# Nanobody edits at the surface of Veillonella precorrin-2 dehydrogenase

The nanobody covered a largely helical surface of precorrin-2 dehydrogenase from Veillonella, where small and nonpolar side chains lay among arginines and other charged residues. All structures were computed, as was every verdict on whether an edit strengthened, weakened or preserved binding.

Target sequence: MITMALRLAGKRCVVIGGGPVAARRIALFLAEQAKITVVSPRVTPEIEALANSGQIIWHPQPYSETVDLEADFVLLATSDSQLNEQVAQRARSFGALVNRADNRDDCDFTFPASVDIGDLQFAIFTGRVSPRLSRLMKQDLLKRYKPVADILPAFKKLRREVRQLLPTPAERETFWQTYLGEEQLAMIIDGKWKRVEEILNNAISSIRIKP

Starting nanobody: DVQLVESGGGLVQAGGSLRVSCAASGRTFSIALMGWFRQAPGKEREFVAAIIFRSGTTYYADSVKGRFTISRDSAKNTVYLQMNSLKPEDTAVYYCAALIGDYDYDDSRRRPLFYWGQGTQVTVSS

Folding the sequences together gives this model.
Amino acid sequence: MITMALRLAGKRCVVIGGGPVAARRIALFLAEQAKITVVSPRVTPEIEALANSGQIIWHPQPYSETVDLEADFVLLATSDSQLNEQVAQRARSFGALVNRADNRDDCDFTFPASVDIGDLQFAIFTGRVSPRLSRLMKQDLLKRYKPVADILPAFKKLRREVRQLLPTPAERETFWQTYLGEEQLAMIIDGKWKRVEEILNNAISSIRIKP
Amino acid sequence: DVQLVESGGGLVQAGGSLRVSCAASGRTFSIALMGWFRQAPGKEREFVAAIIFRSGTTYYADSVKGRFTISRDSAKNTVYLQMNSLKPEDTAVYYCAALIGDYDYDDSRRRPLFYWGQGTQVTVSS
Repeated sequence: MITMALRLAGKRCVVIGGGPVAARRIALFLAEQAKITVVSPRVTPEIEALANSGQIIWHPQPYSETVDLEADFVLLATSDSQLNEQVAQRARSFGALVNRADNRDDCDFTFPASVDIGDLQFAIFTGRVSPRLSRLMKQDLLKRYKPVADILPAFKKLRREVRQLLPTPAERETFWQTYLGEEQLAMIIDGKWKRVEEILNNAISSIRIKP
Repeated sequence: DVQLVESGGGLVQAGGSLRVSCAASGRTFSIALMGWFRQAPGKEREFVAAIIFRSGTTYYADSVKGRFTISRDSAKNTVYLQMNSLKPEDTAVYYCAALIGDYDYDDSRRRPLFYWGQGTQVTVSS
């Protein structure tokens, strides 16, 4: 599998099933503003509350072949593996990407462990060997890289300035290799962004003088 | 686990304003959405407002649109509900809720999806 970041705002997602597994998948897609429709005769109270608030659409019916599966994503979270397999085949015929909660080998995409720190995101395939180790790795990444996340807005401004001054990708790559190496990253992690920022601003000023 | 602590409830006269807040503590790095529900005596718990933590996108029940404003402070894992032009029918216990969006392959199936606060009483007198 390849690791990807997807924009889900406005993308249509159909969820078959309304149990706790469905609810967890819904939470992930809702956080990215996907358009979610749930098909299930019964749902968890949390899914019902989301539907009553207009954040998702709930069709309180069992799956049938009349269900509209024309969507970008279809999530299959019923306890009936034969149903999940049938719906997966039908969903793919409409061009949907399928995730089956009951069969990892029949998924077009999966949900890695993730750490979100402002605009900084990590996707981690931690496996199922040790949930505690996975949790410790997430906590370590959060602690270590929070200072980096905090300075990303300032860095975005500097990146735009460099792009304006150095029109070719090769020139920009050389600039960043010169002024943003392992030492500068270590300084940012250690809370010394202001020193790194000064070096970058001085380097930018030197470019403007030498055109 | 996540714990939610509400504050700022109380008694207010009709037409008045009140601000309630909810601070999340514990394992908060996976909060997708926070919001408010309320329950009046003899009625079922109903949705009031929600905010998607990452984007700041807000949702409101029709009954509170234009009067209530939800906001968040992501650094403090805190959500606020500013309630203006209060009516006696707004009298309820207000519950903070947090929706967790963390997906750990096997471990996430055992955690609650929603975490709830203890509730704070809001009373609007005529």

Numbering runs sequentially along each chain rather than by an antibody scheme. All edits were in the binder, and each trial was compared with the parent, the best design up to that point.

## The middle of CDR3

Trial 1 made Y105K and D107N in CDR3 and was predicted to impair binding. Binder Y105 had packed against and hydrogen-bonded to target R104 and R128, whereas D107 had no stable contact. The variant could not be placed reliably, leaving the cause unresolved.

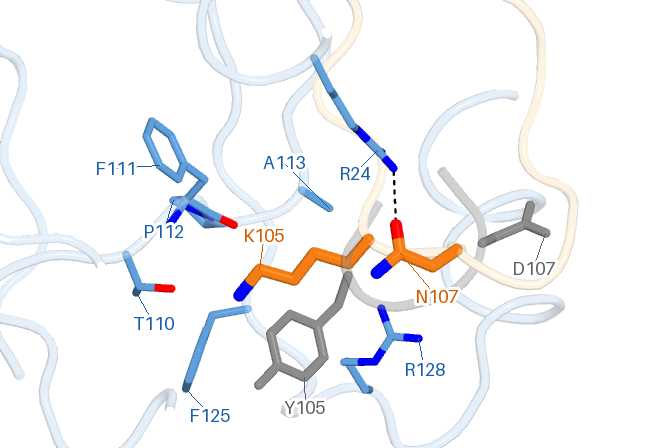
Y105K and D107N near target R24, F111 and R128, with old side chains gray, new ones orange and target residues blue. The close-ups each come from a single predicted structure, whose polar contacts are dashed; a bond that most other predictions lack is treated as absent in the text.

Trial 2 combined G101P and D102A, leaving predicted binding about level. Proline packed on target A27 and L28, which glycine had only grazed, while alanine gave up the salt bridge to target K138. Either the bridge mattered little or the new packing offset its loss.

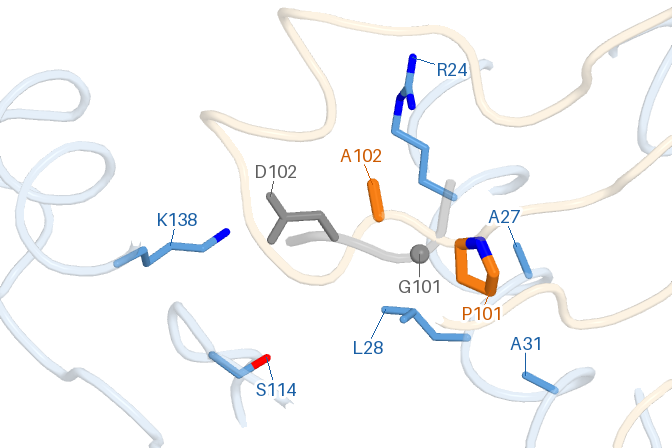
G101P and D102A with target A27, L28 and K138.

Trial 3, I100P with Y103D, came out behind in the prediction. Binder I100 had only brushed target A27, but Y103 had hydrogen-bonded to target R25 and packed on R25, L28 and F111. No dependable pose emerged. A constrained backbone or a charge beside nonpolar residues could have been responsible.

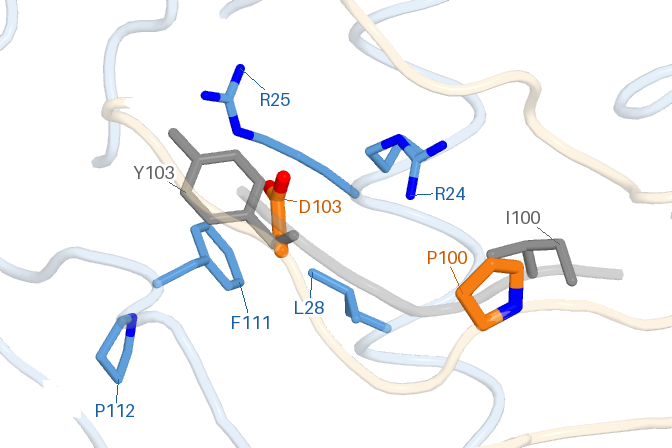
I100P and Y103D with target R25, L28 and F111.

## CDR3 and its neighbouring loops

Trial 4 paired I52Y in CDR2 with F114R in CDR3 and was expected to hurt. The original side chains had rested on target A31 and E46, respectively. Although arginine might have complemented the glutamate, the variant's placement was too uncertain to blame either edit.

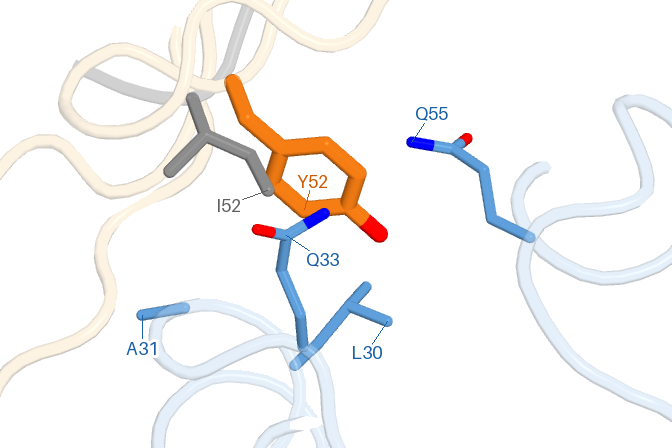
I52Y with target L30, A31 and Q33.

In trial 5, Y103N alone was predicted to improve binding. Asparagine surrendered the tyrosine's contacts with target R25 and F111 but kept L28, packed on A113, and hydrogen-bonded to S114 and the backbone of P112. A compact, neutral amide apparently suited these polar groups better than a large ring. The variant became the parent.

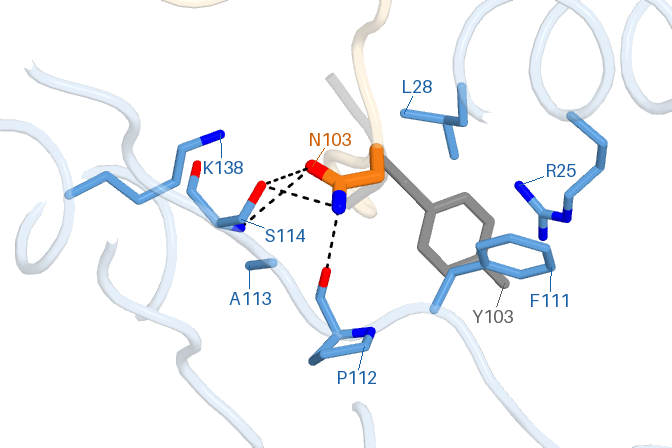
Y103N with target L28, P112, A113 and S114.

Trial 6 introduced S108D and F114M in CDR3 and came out ahead in the prediction. Binder S108 had lacked a steady contact in the parent, whereas D108 formed a backbone hydrogen bond with target R24, in a basic region that plausibly welcomed its charge. Methionine only grazed target E46, where phenylalanine had packed on E46, A49 and L50. The edits' contributions could not be separated, and both were carried forward.

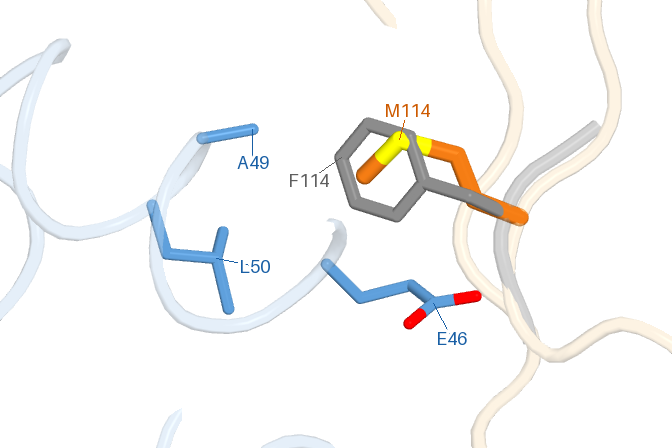
F114M with target E46, A49 and L50.

Trial 7, F53P in CDR2 with the reversion M114F, was expected to hurt. Binder position 53 made no lasting contact before or after, and F114 regained packing on target E46. Elsewhere, binder L33 lost target L30 and binder I52 lost target Q33. Proline may have disturbed CDR2, or methionine may have been the better fit at 114.

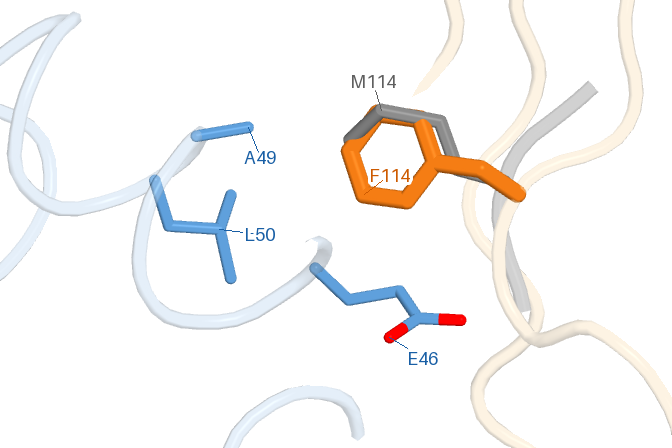
M114F with target E46, A49 and L50.

For trial 8, F29Y in CDR1 and M114R together were predicted to impair binding. Tyrosine extended the ring's packing from target L142 to V115 and K138. Arginine only skimmed target E46 and A49, forming no salt bridge, and binder I52 and T57 stopped packing on target Q33.

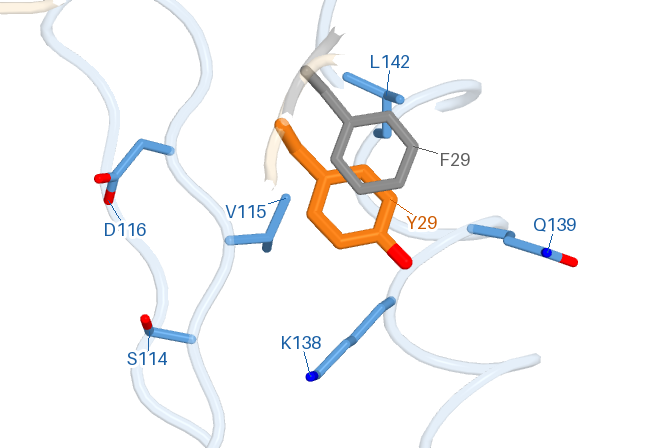
F29Y with target V115, K138 and L142.

Trial 9, L99R with N103L in CDR3, fell far behind in the prediction. Binder L99 had packed on target A27 and L50, and N103 in this parent had hydrogen-bonded to the backbone of target F111 and P112. The variant had no trustworthy pose. Putting a charge on the nonpolar patch and removing the amide were both plausible causes.

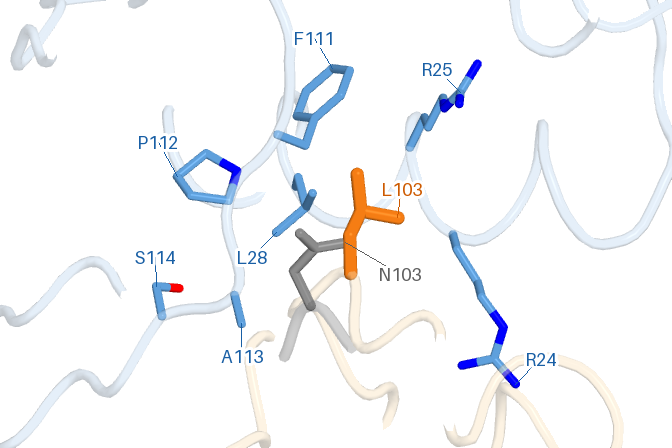
N103L with target L28, F111 and P112.

## Around the rim of the interface

In trial 10, R111K in CDR3 made little difference to predicted binding. Lysine lost the arginine's backbone hydrogen bond with target R24 and lay near the like charge of target R135. The position seemed to tolerate either basic side chain.

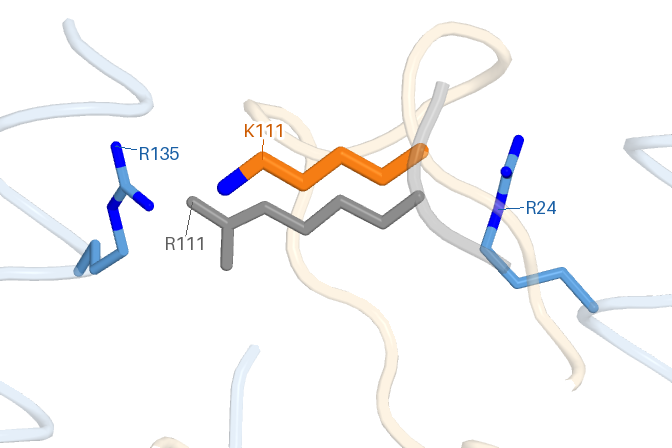
R111K with target R24 and R135.

Trial 11 made F29Y alone, and predicted binding was essentially unchanged. Tyrosine kept the packing on target L142 and added V115. Because this edit was neutral on the same parent, M114R was the likelier cause of the setback in trial 8.

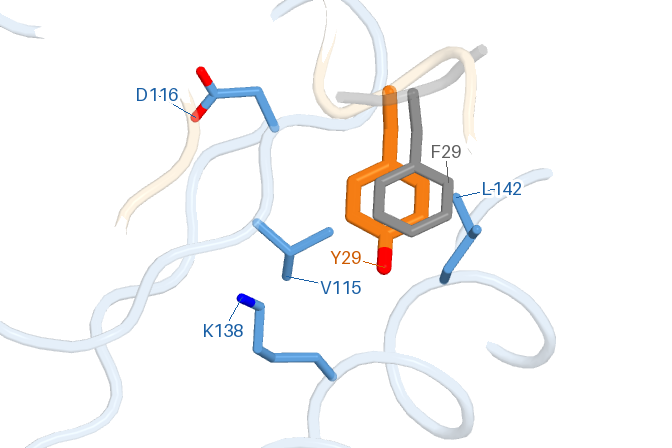
F29Y with target V115, K138 and L142.

Trial 12 joined L33R in CDR1 to D104W in CDR3 and was predicted to impair binding. Arginine retained leucine's packing on target L30 and added hydrogen bonds to its backbone and to target Q55. Tryptophan packed on target V115, K138, Q139 and L142, where aspartate had only grazed K138. However, binder I52, R54 and T57 lost contacts with target A31, Q121 and Q33, respectively, suggesting that the added bulk displaced CDR2.

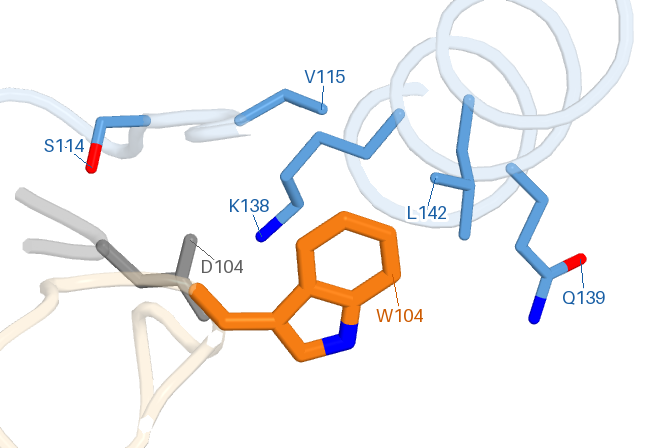
D104W with target V115, K138, Q139 and L142, the old binder laid onto the new pose.

With R54K in CDR2, trial 13 drew level with the parent in the prediction. Lysine preserved the salt bridge to target E32 but lost arginine's hydrogen bond and packing with target Q121. The charge pair probably mattered more than those extra contacts.

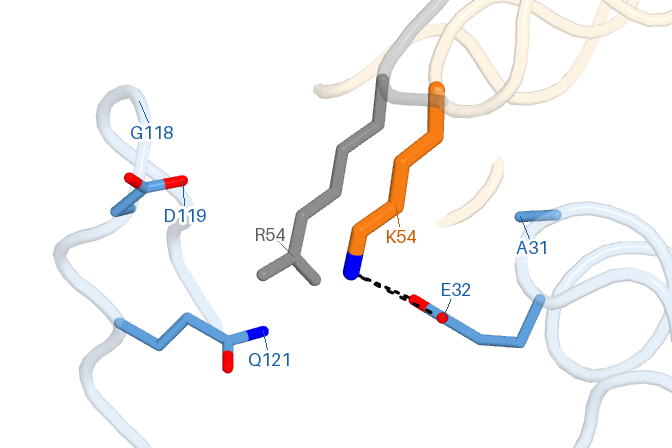
R54K with target E32 and Q121.

Trial 14, Y105R, was expected neither to help nor to hurt. Tyrosine's packing on target R104, F111 and R128 disappeared, and the new arginine sat near the like charge of target R25. The contacts did not explain this tolerance, which showed that the ring was dispensable in this parent.

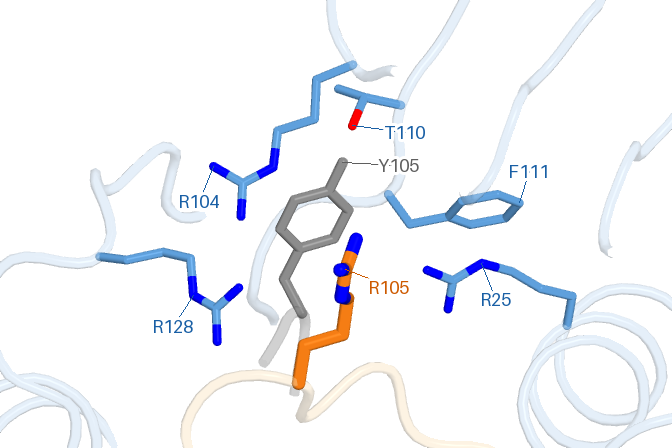
Y105R with target R25, R104, F111 and R128.

## The helical face and its flanks

Trial 15 combined L33V and R111K and was predicted to improve binding. Valine still packed on target L30, and lysine kept the backbone hydrogen bond with target R24 while lying near R135. Binder A32 gained packing on target A31, and binder S55 engaged target Q33 as I52 and T57 stopped packing there. Since R111K alone had been neutral, valine probably drove the gain, perhaps by letting CDR1 settle closer. Both edits entered the parent.

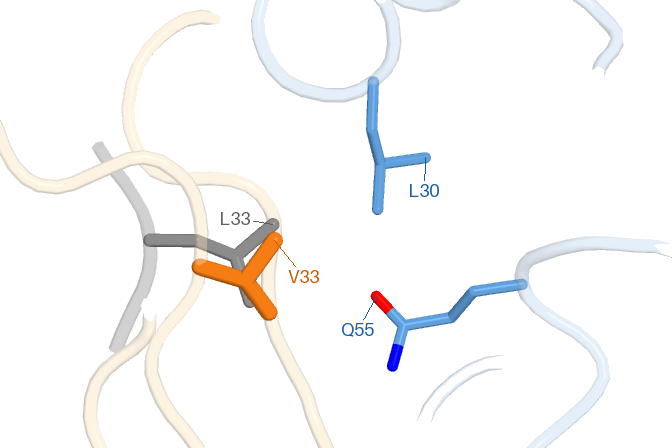
L33V with target L30 and Q55.

In trial 16, L113D in CDR3 was expected to hurt severely. Leucine had packed on target A23, R24 and E46, whereas aspartate kept only R24, with which it formed a salt bridge. The bridge evidently could not repay the lost nonpolar packing, and the nearby E46 may have repelled the new acid.

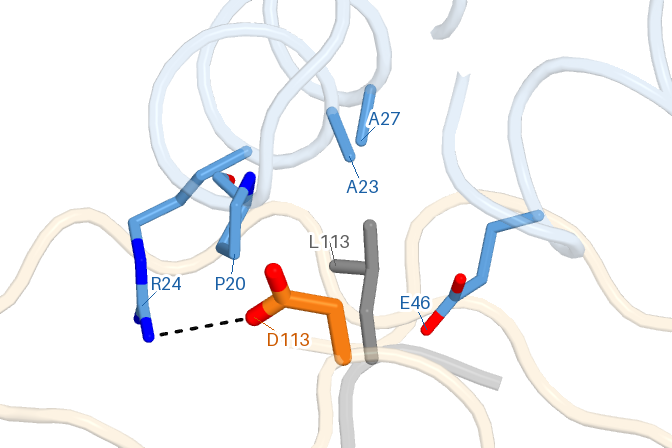
L113D with target A23, R24 and E46.

Trial 17 brought F29Y and R54K together, with no clear shift in predicted binding. Tyrosine reached target L142, which phenylalanine no longer contacted steadily, and lysine bridged target D116 as well as E32. As when each edit was made singly, the altered contacts brought no advantage.

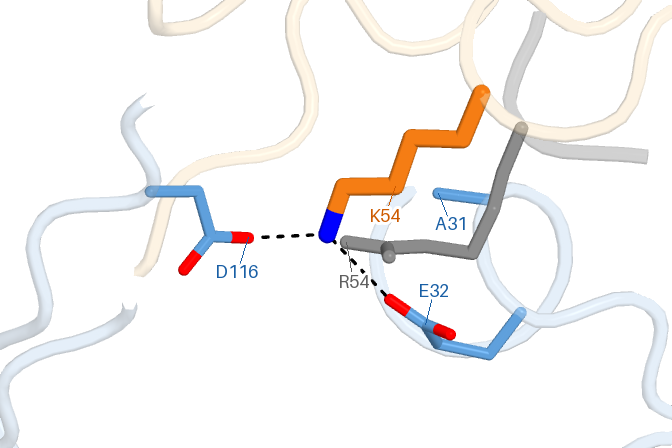
R54K with target E32 and D116.

Trial 18, Y105W with M114F, came out behind in the prediction. Tryptophan packed on target R128 as tyrosine had, while phenylalanine extended methionine's contact with target E46 to A49 and L50. The contacts offered no explanation, although this setback shared M114F with trial 7.

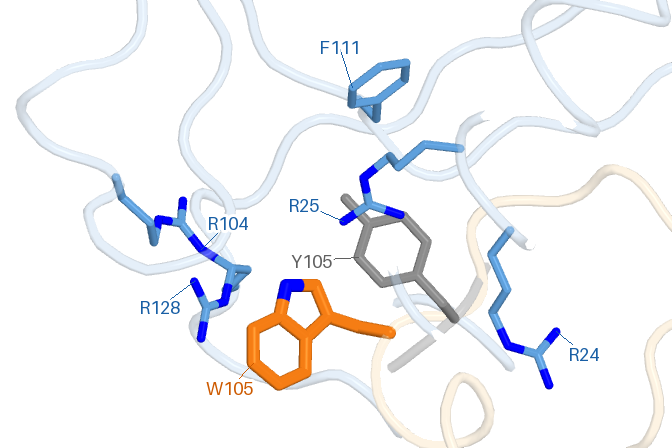
Y105W with target R104, F111 and R128.

## The resulting interface

The best design came from trial 15 and carried L33V, Y103N, S108D, R111K and F114M. It was predicted to bind far better than the starting nanobody, with moderate confidence in the modelled interface.

Final nanobody: DVQLVESGGGLVQAGGSLRVSCAASGRTFSIAVMGWFRQAPGKEREFVAAIIFRSGTTYYADSVKGRFTISRDSAKNTVYLQMNSLKPEDTAVYYCAALIGDNDYDDDRRKPLMYWGQGTQVTVSS

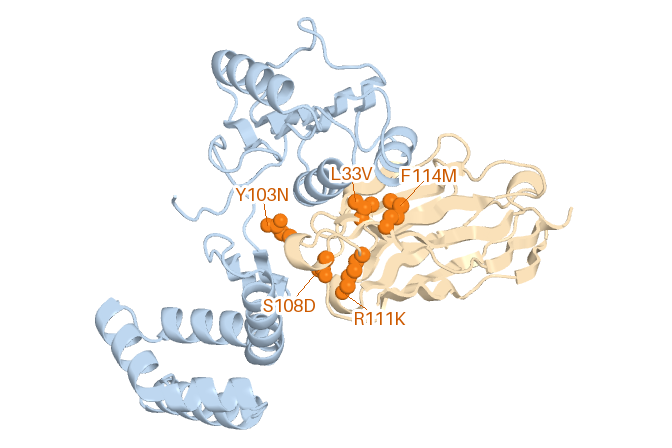
The final complex, with the target pale blue, the binder pale orange and side chains that differ from the start as orange spheres.

## What the target wants from a binder

The predictions favored nonpolar packing along the target's helical face. The clearest case was binder L113 on target A23, R24 and E46. Binder L99 on target A27 and L50 and a compact V33 on target L30 fitted the same pattern, though their edits were never made alone.

At binder 103, the predictions favored asparagine, a small neutral side chain able to hydrogen-bond to the target backbone around P112. Binder D108 lay by target R24, and either arginine or lysine at binder 54 paired with target E32. Methionine was the apparent preference at binder 114, since every paired trial introducing phenylalanine or arginine there fell behind. Binder 29 accepted either phenylalanine or tyrosine, and 105 either tyrosine or arginine.

The predictions argued most strongly against an acid at binder 113 and against combining a charge at 99 with loss of the amide at 103. Added bulk at binder 33 and 104 together was also disfavored. Extra contacts, even a new salt bridge, did not by themselves improve predicted binding.